# Side-chain replacements in a minibinder against the Obg domain of Chloroflexus aurantiacus GTPase Obg

The binder covers a surface of the Obg domain of Chloroflexus aurantiacus GTPase Obg that consists largely of loops, where exposed backbone, hydrophobic side chains and charged groups lie together. It also reaches a mostly nonpolar patch on the target's strands. All structures and binding effects described here are computed, and none has been tested experimentally.

Target sequence: TDFFDQATIVVRAGNGGNGAATFRREKYVPRGGPNGGDGGRGGHVYLIADPEYNTLLHFRYQRKFVAENGGHGGKNAMHGRNGTDVYVPVPPGTVVRATIDGVTYSVDLARPGQRLLAARGGRGGLGNIHFATSTRQAPRLAELGEPGQELTLELELKML

Starting binder, 83 residues: MIKMPIEELAQFAELLKKLGFSPESINELLEDFKEGGDNGNPISPKKVPPGKRRRRFVVWYDGKKYKAENFEELKKILEKLVE

Predicted starting complex, target first:
Amino acid sequence: TDFFDQATIVVRAGNGGNGAATFRREKYVPRGGPNGGDGGRGGHVYLIADPEYNTLLHFRYQRKFVAENGGHGGKNAMHGRNGTDVYVPVPPGTVVRATIDGVTYSVDLARPGQRLLAARGGRGGLGNIHFATSTRQAPRLAELGEPGQELTLELELKML
Amino acid sequence: MIKMPIEELAQFAELLKKLGFSPESINELLEDFKEGGDNGNPISPKKVPPGKRRRRFVVWYDGKKYKAENFEELKKILEKLVE
Repeated sequence: TDFFDQATIVVRAGNGGNGAATFRREKYVPRGGPNGGDGGRGGHVYLIADPEYNTLLHFRYQRKFVAENGGHGGKNAMHGRNGTDVYVPVPPGTVVRATIDGVTYSVDLARPGQRLLAARGGRGGLGNIHFATSTRQAPRLAELGEPGQELTLELELKML
Repeated sequence: MIKMPIEELAQFAELLKKLGFSPESINELLEDFKEGGDNGNPISPKKVPPGKRRRRFVVWYDGKKYKAENFEELKKILEKLVE
């Protein structure tokens, strides 16, 4: 029986959306207060041990998995939408390895239904509504979205 | 990246208070130093050290715009604005 027992894939979580840096517009008021809402979370990439899979053959046709970025925050405290997560199925018994800063880490997805958060989506940035100040002369502040993680994973299906 | 002893953290909180930030805003800015952010890759056994989570900011002051690529840069920008 033909056997496809190793694969290399790239997983890229979504970036967080930026917090908005907007201000209320009111007649006869030169500078309204901050009203920018938060960015949404970037989508995560998970691996999941799915018993309907018994080979890594599906990675022959797709080797890069990218989760959606979070949406940016908007005016009137509008929260950006969270990015959609991605789930990458592997057979139970797949070993997942990644090398990070010269160190190799290993996780065995032995149990059906087991999930691994393989790439964490970036945190949405706080909008300027969180950083209101007491005076017009004070500094104003908003947070940008955090980049999502990106990893290259080496997959190996162990056979007994 | 700097680790902040409790005393230095309190001094920075007082700076933020003098600049007019609310207690809630100060808590949000300093949260990473209290318990350490958990941005660790689930494959990696190491946790992200306190203050090492990458947070980026934009600051507006006196008609000028500043971008901070990390918390250390944010602190330096804000410190100079009170001089």

Each variant is made from the working design, initially the starting binder, and compared with it. Replacements are always in the binder and are carried forward only when predicted binding improves.

## R54→H

Predicted binding of the R54→H variant is on a par with the working design. The loop arginine only grazes target E146 and P147, and histidine settles against P147 without evident benefit.

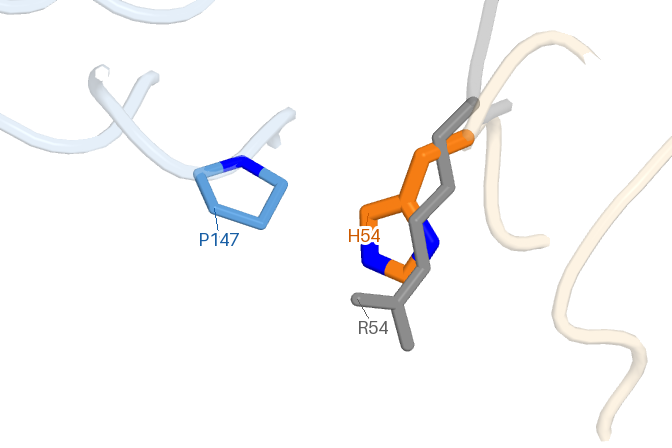
R54→H beside target P147, with the old side chain gray, the new one orange and the target blue. These views use one predicted model apiece and draw its polar contacts as dashes; the text goes by what most predictions agree on, which may be fewer bonds.

## I43→W

The predicted effect of I43→W on binding is neutral. This loop isoleucine lies against target V96, A98, V107 and L116. Tryptophan gives up V107, adds target I100, Y105, A118, L151 and L153, and hydrogen-bonds to the A118 backbone. Covering more of this patch does not by itself improve the design.

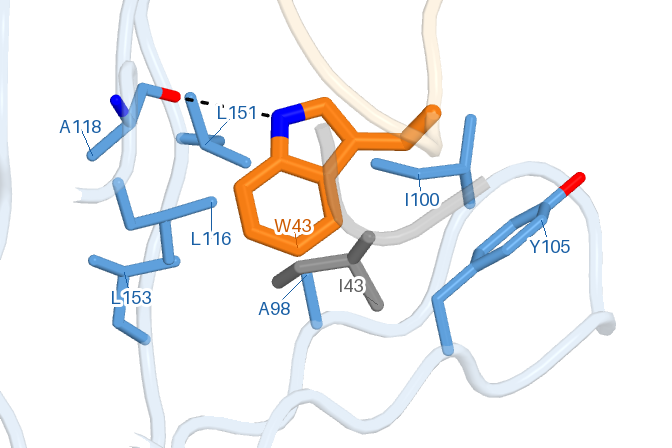
I43→W among target A98, I100, Y105, L116, A118, L151 and L153, with the old binder overlaid on the new pose.

## K46→S + V58→L + L74→V

If K46→S + V58→L + L74→V is introduced, binding is expected to weaken. Leucine preserves the contacts of strand position 58 with target A142 and L144, and loop S46 just reaches target Q149. Helix position 74 loses a marginal contact with target L141, where binder V59 takes over from F57, and binder P45 leaves target Y105. The loss cannot be assigned to one replacement.

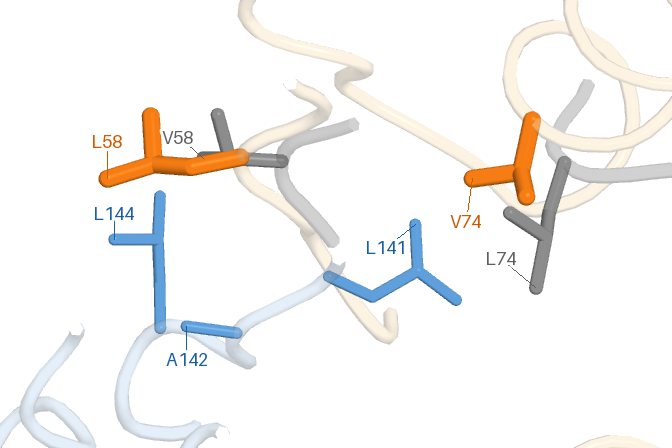
V58→L and L74→V with target L141, A142 and L144.

## N39→W

With N39→W, modeled binding appears unaffected. The loop asparagine skims target R120 and Q149, and tryptophan skims only R120, so the large ring finds little to rest on.

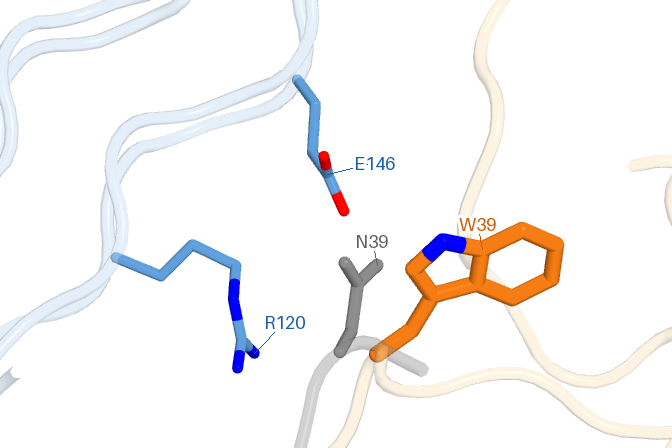
N39→W near target R120 and E146.

## Y61→W

The Y61→W variant matches the working design in predicted binding. Both rings at this strand position rest on target P139. Tryptophan trades contact with target A138 for a hydrogen bond to the Q137 backbone, possibly an even exchange.

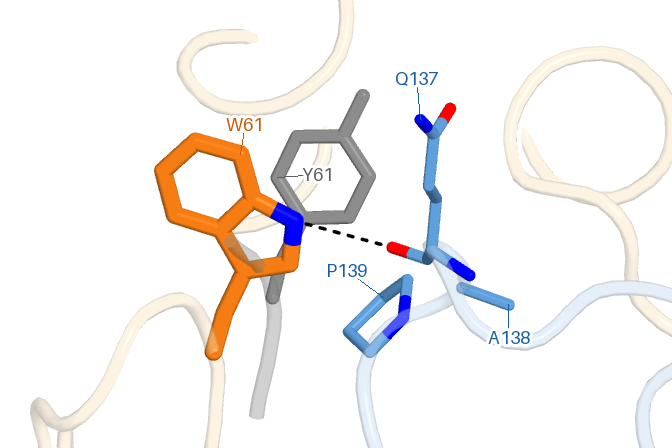
Y61→W with target Q137, A138 and P139.

## R55→Y

For R55→Y, the binding prediction is strongly unfavorable. The loop arginine forms a salt bridge with target E143, despite lying near the positive target R123. The variant cannot be placed reliably on the target, so its contacts are unknown. Tyrosine cannot supply the charge, which suggests that the bridge helps to anchor the binder.

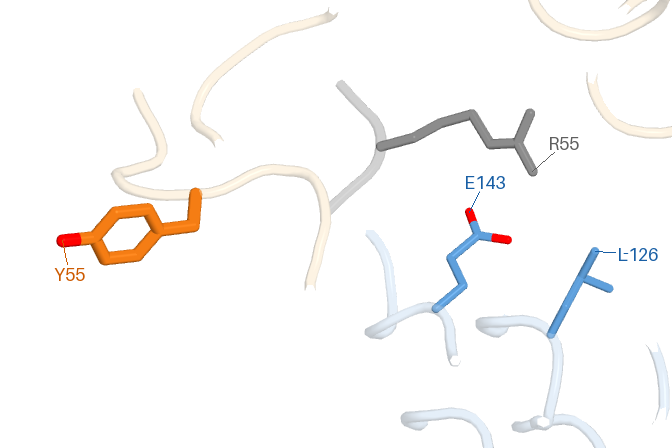
R55→Y with target L126 and E143, the variant overlaid on the earlier pose.

## G40→Q

If G40→Q is introduced, predicted binding stays about the same. Loop position 40 loses its backbone hydrogen bond to target R120, and binder P42, I43 and P45 lose some nonpolar contacts. These interactions therefore seem dispensable.

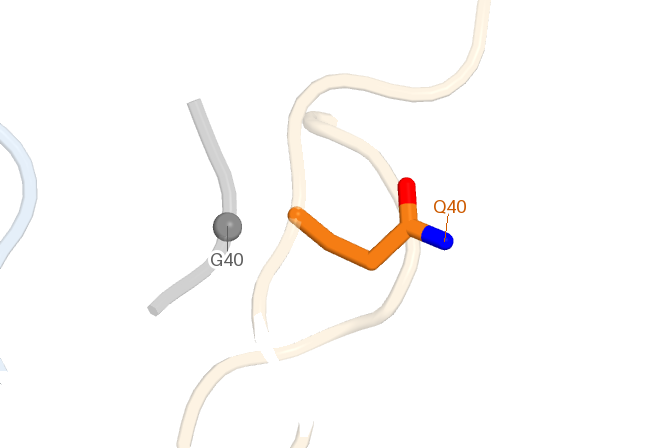
G40→Q, with the old binder overlaid on the new pose and no target residue near enough to draw.

## V58→A

In the presence of V58→A, computed binding appears unchanged. Alanine no longer reaches target L144 but keeps the backbone hydrogen bond to target A142. The main chain probably matters more here than the side chain.

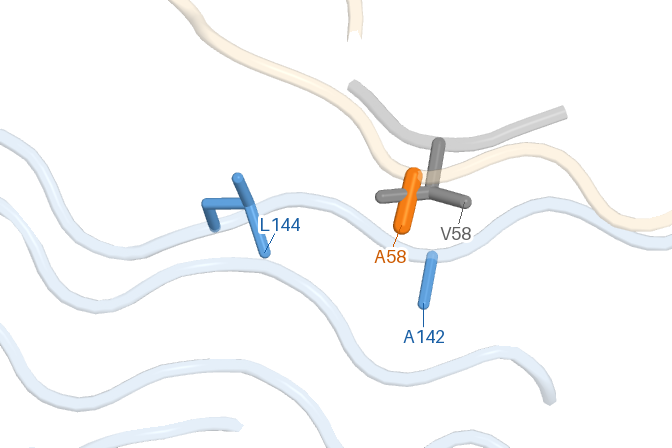
V58→A with target A142 and L144.

## W60→M

For W60→M, the predicted result is parity with the working design. The strand tryptophan contacts target A21, R140, L141 and A142. Methionine retains A21 and R140, along with the backbone hydrogen bond to R140, so a long, flexible nonpolar chain may be sufficient.

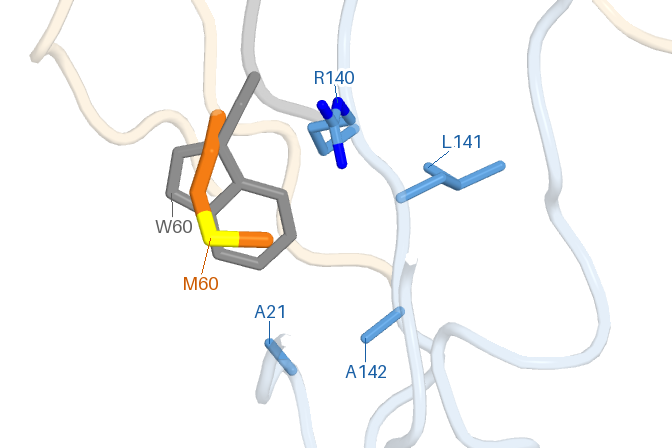
W60→M with target A21, R140, L141 and A142.

## V48→E + G51→F + V58→L

The combination V48→E + G51→F + V58→L is predicted to be neutral for binding. Loop position 48 makes no lasting target contact before or after, and L58 reproduces the contacts of valine. Loop F51 gains contact with target R120 and Q149, with no net advantage for the variant.

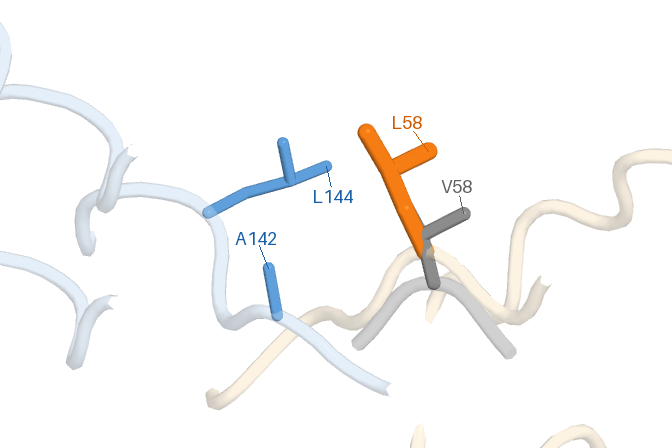
V58→L with target A142 and L144.

## R54→I + R56→K + K67→Q

If R54→I + R56→K + K67→Q is introduced, binding is expected to hold steady. Binder I54 and strand residue Q67 make firmer contact with target P147 and L144, respectively. Loop K56 keeps the backbone pairing with target L144 but loses arginine's hydrogen bond to target G145. Small gains and losses may cancel.

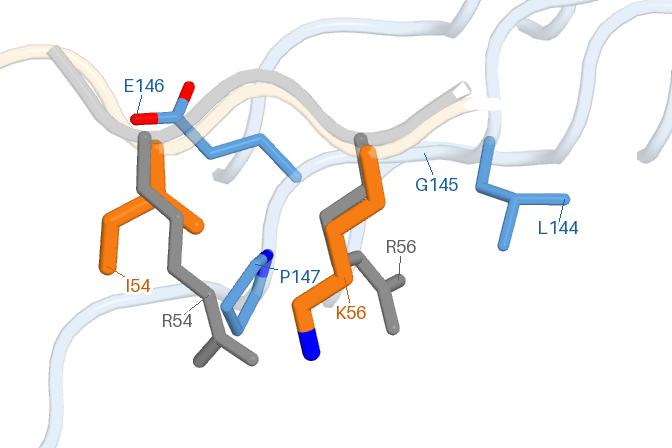
R56→K and R54→I with target L144, G145, E146 and P147.

## D32→E

With D32→E, modeled binding appears enhanced. Aspartate, in the second helix, has no persistent target contact, whereas glutamate forms a salt bridge with target R123 and lies against L126. Its extra methylene probably supplies the necessary reach. Binder G40 and S44 also gain hydrogen bonds to target Q149 and Y105, respectively, while binder I43 and P45 shed some contacts. This variant becomes the working design.

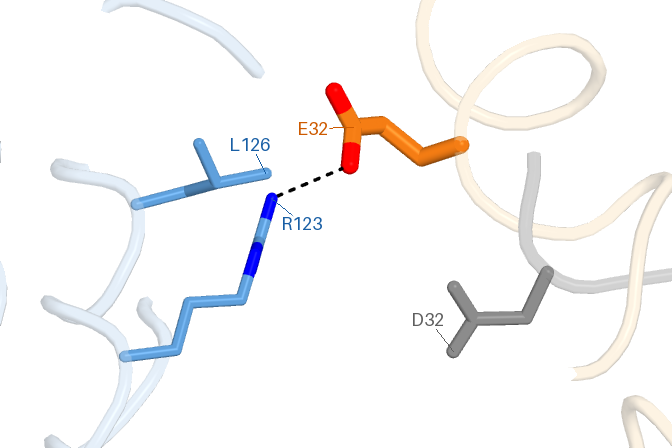
D32→E with target R123 and L126, the old binder overlaid on the new pose.

## G51→F

The G51→F variant shows a loss of predicted binding relative to the working design. Unlike glycine, phenylalanine meets target R120 and Q149, but the binder shifts. Binder R53 and R54 gain interactions with target E146, while binder L29, G40 and P42 lose theirs with target L141, Q149 and L117, respectively. The earlier neutral variant with F51 lacks E32 and carries other replacements, so the cost of the ring may depend on context.

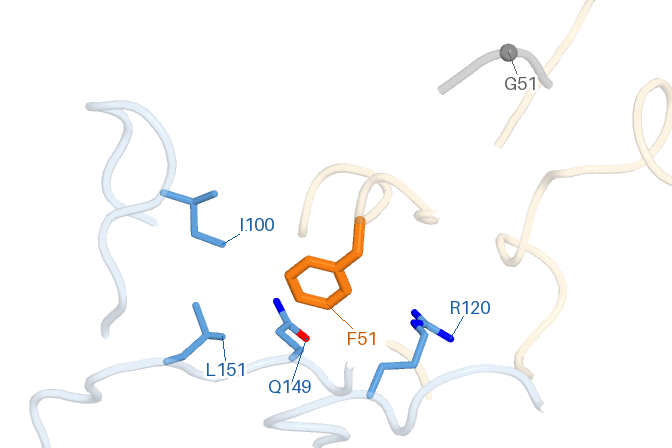
G51→F with target I100, R120, Q149 and L151, the old binder overlaid on the new pose.

## L29→M + R53→Y + V58→L

The binding prediction for L29→M + R53→Y + V58→L is favorable. Helix residue M29 keeps target F131 but loses L141, and binder L58 again preserves valine's contacts. Loop Y53 removes a positive charge near target R123, plausibly easing repulsion. Elsewhere, binder D38 gains a salt bridge with target R120, and binder S25 and P42 gain contacts with target A132 and A118. No replacement can be credited alone, and all three enter the working design.

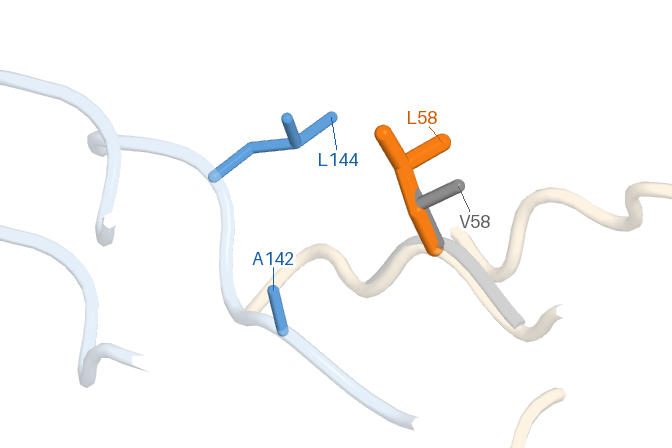
V58→L beside target A142 and L144.

## M29→V + N41→Y + W60→I

If M29→V + N41→Y + W60→I is introduced, predicted binding weakens sharply. Binder V29 still meets target F131, and loop Y41 keeps target I100 while adding Q149, L151 and a hydrogen bond to the E150 backbone. However, binder I60 retains only target R140, and binder S22 loses a hydrogen bond to target A132. These losses may outweigh the gains, although the individual effects are not separated.

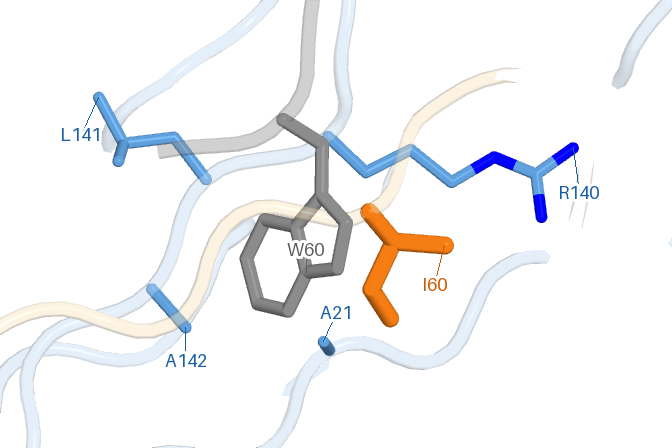
W60→I with target A21, R140, L141 and A142.

## W60→I

With W60→I alone, computed binding appears diminished. The backbone hydrogen bond to target R140 survives, but all of tryptophan's packing disappears, as does the bridge from binder D38 to target R120. The shorter, β-branched isoleucine seems unable to span the surface that tryptophan and methionine reach. This probably explains part of the preceding variant's larger loss.

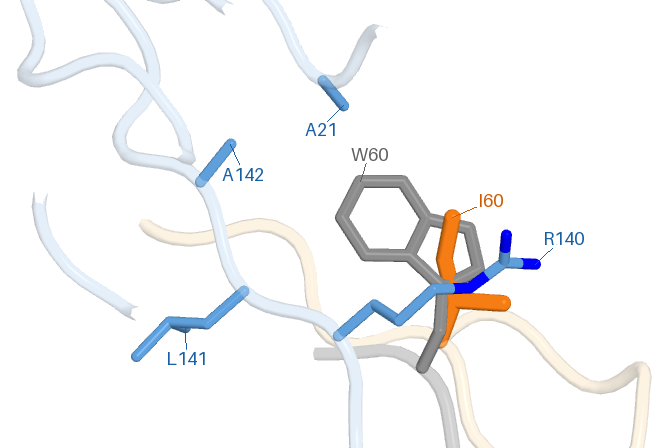
W60→I beside target A21, R140, L141 and A142.

## F21→P + S22→D + W60→L

For F21→P + S22→D + W60→L, the result is a large loss of predicted binding. In the working design, loop F21 lies against target F131, T133, P139 and L141, and binder S22 hydrogen-bonds to the backbone of target A132. The variant has no dependable modeled placement. Removing the aromatic rings at both 21 and 60 is a plausible cause, but the new charge at 22 may also contribute.

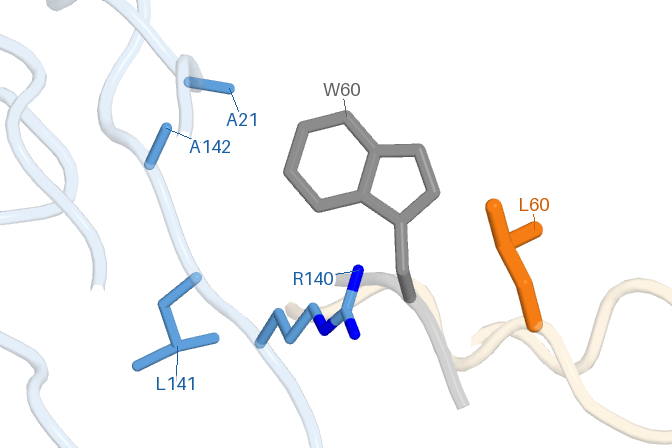
W60→L with target A21, R140, L141 and A142, the variant overlaid on the earlier pose.

## D32→E + L29→M + R53→Y + V58→L

The best design overall carries these four replacements and is predicted to bind far better than the starting binder, with a confidently modeled interface.

Final sequence: MIKMPIEELAQFAELLKKLGFSPESINEMLEEFKEGGDNGNPISPKKVPPGKYRRRFLVWYDGKKYKAENFEELKKILEKLVE

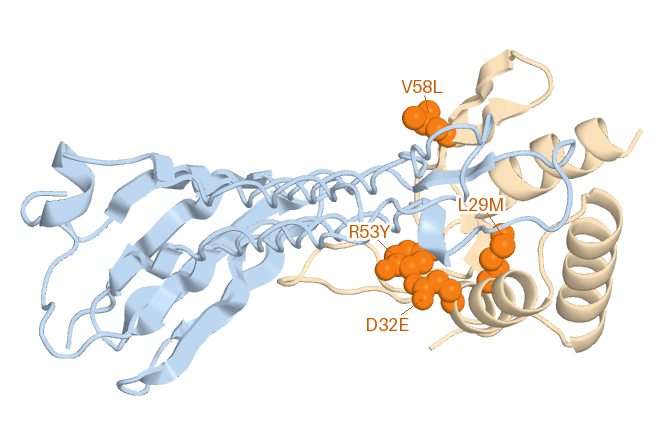
The final complex, with the target pale blue, the binder pale orange and the side chains that differ from the start as orange spheres.

The predictions favor a binder whose backbone at positions 56, 58 and 60 pairs with target L144, A142 and R140. Position 58 accepts alanine, valine or leucine, whereas position 60 prefers a nonpolar side chain that reaches target A21, such as tryptophan or, in the starting background, methionine. Binder F21 and S22 engage the target around F131 and A132 and seem worth keeping, although they are replaced only in combination.

The favored charges are arginine at binder position 55, facing target E143, and glutamate at binder position 32, long enough to reach target R123. An uncharged residue at binder position 53 may also help. The predictions argue against tyrosine at 55, isoleucine at 60 and, alongside E32, phenylalanine at 51, and they show no benefit from the larger side chains tried at 39, 40, 43 and 61.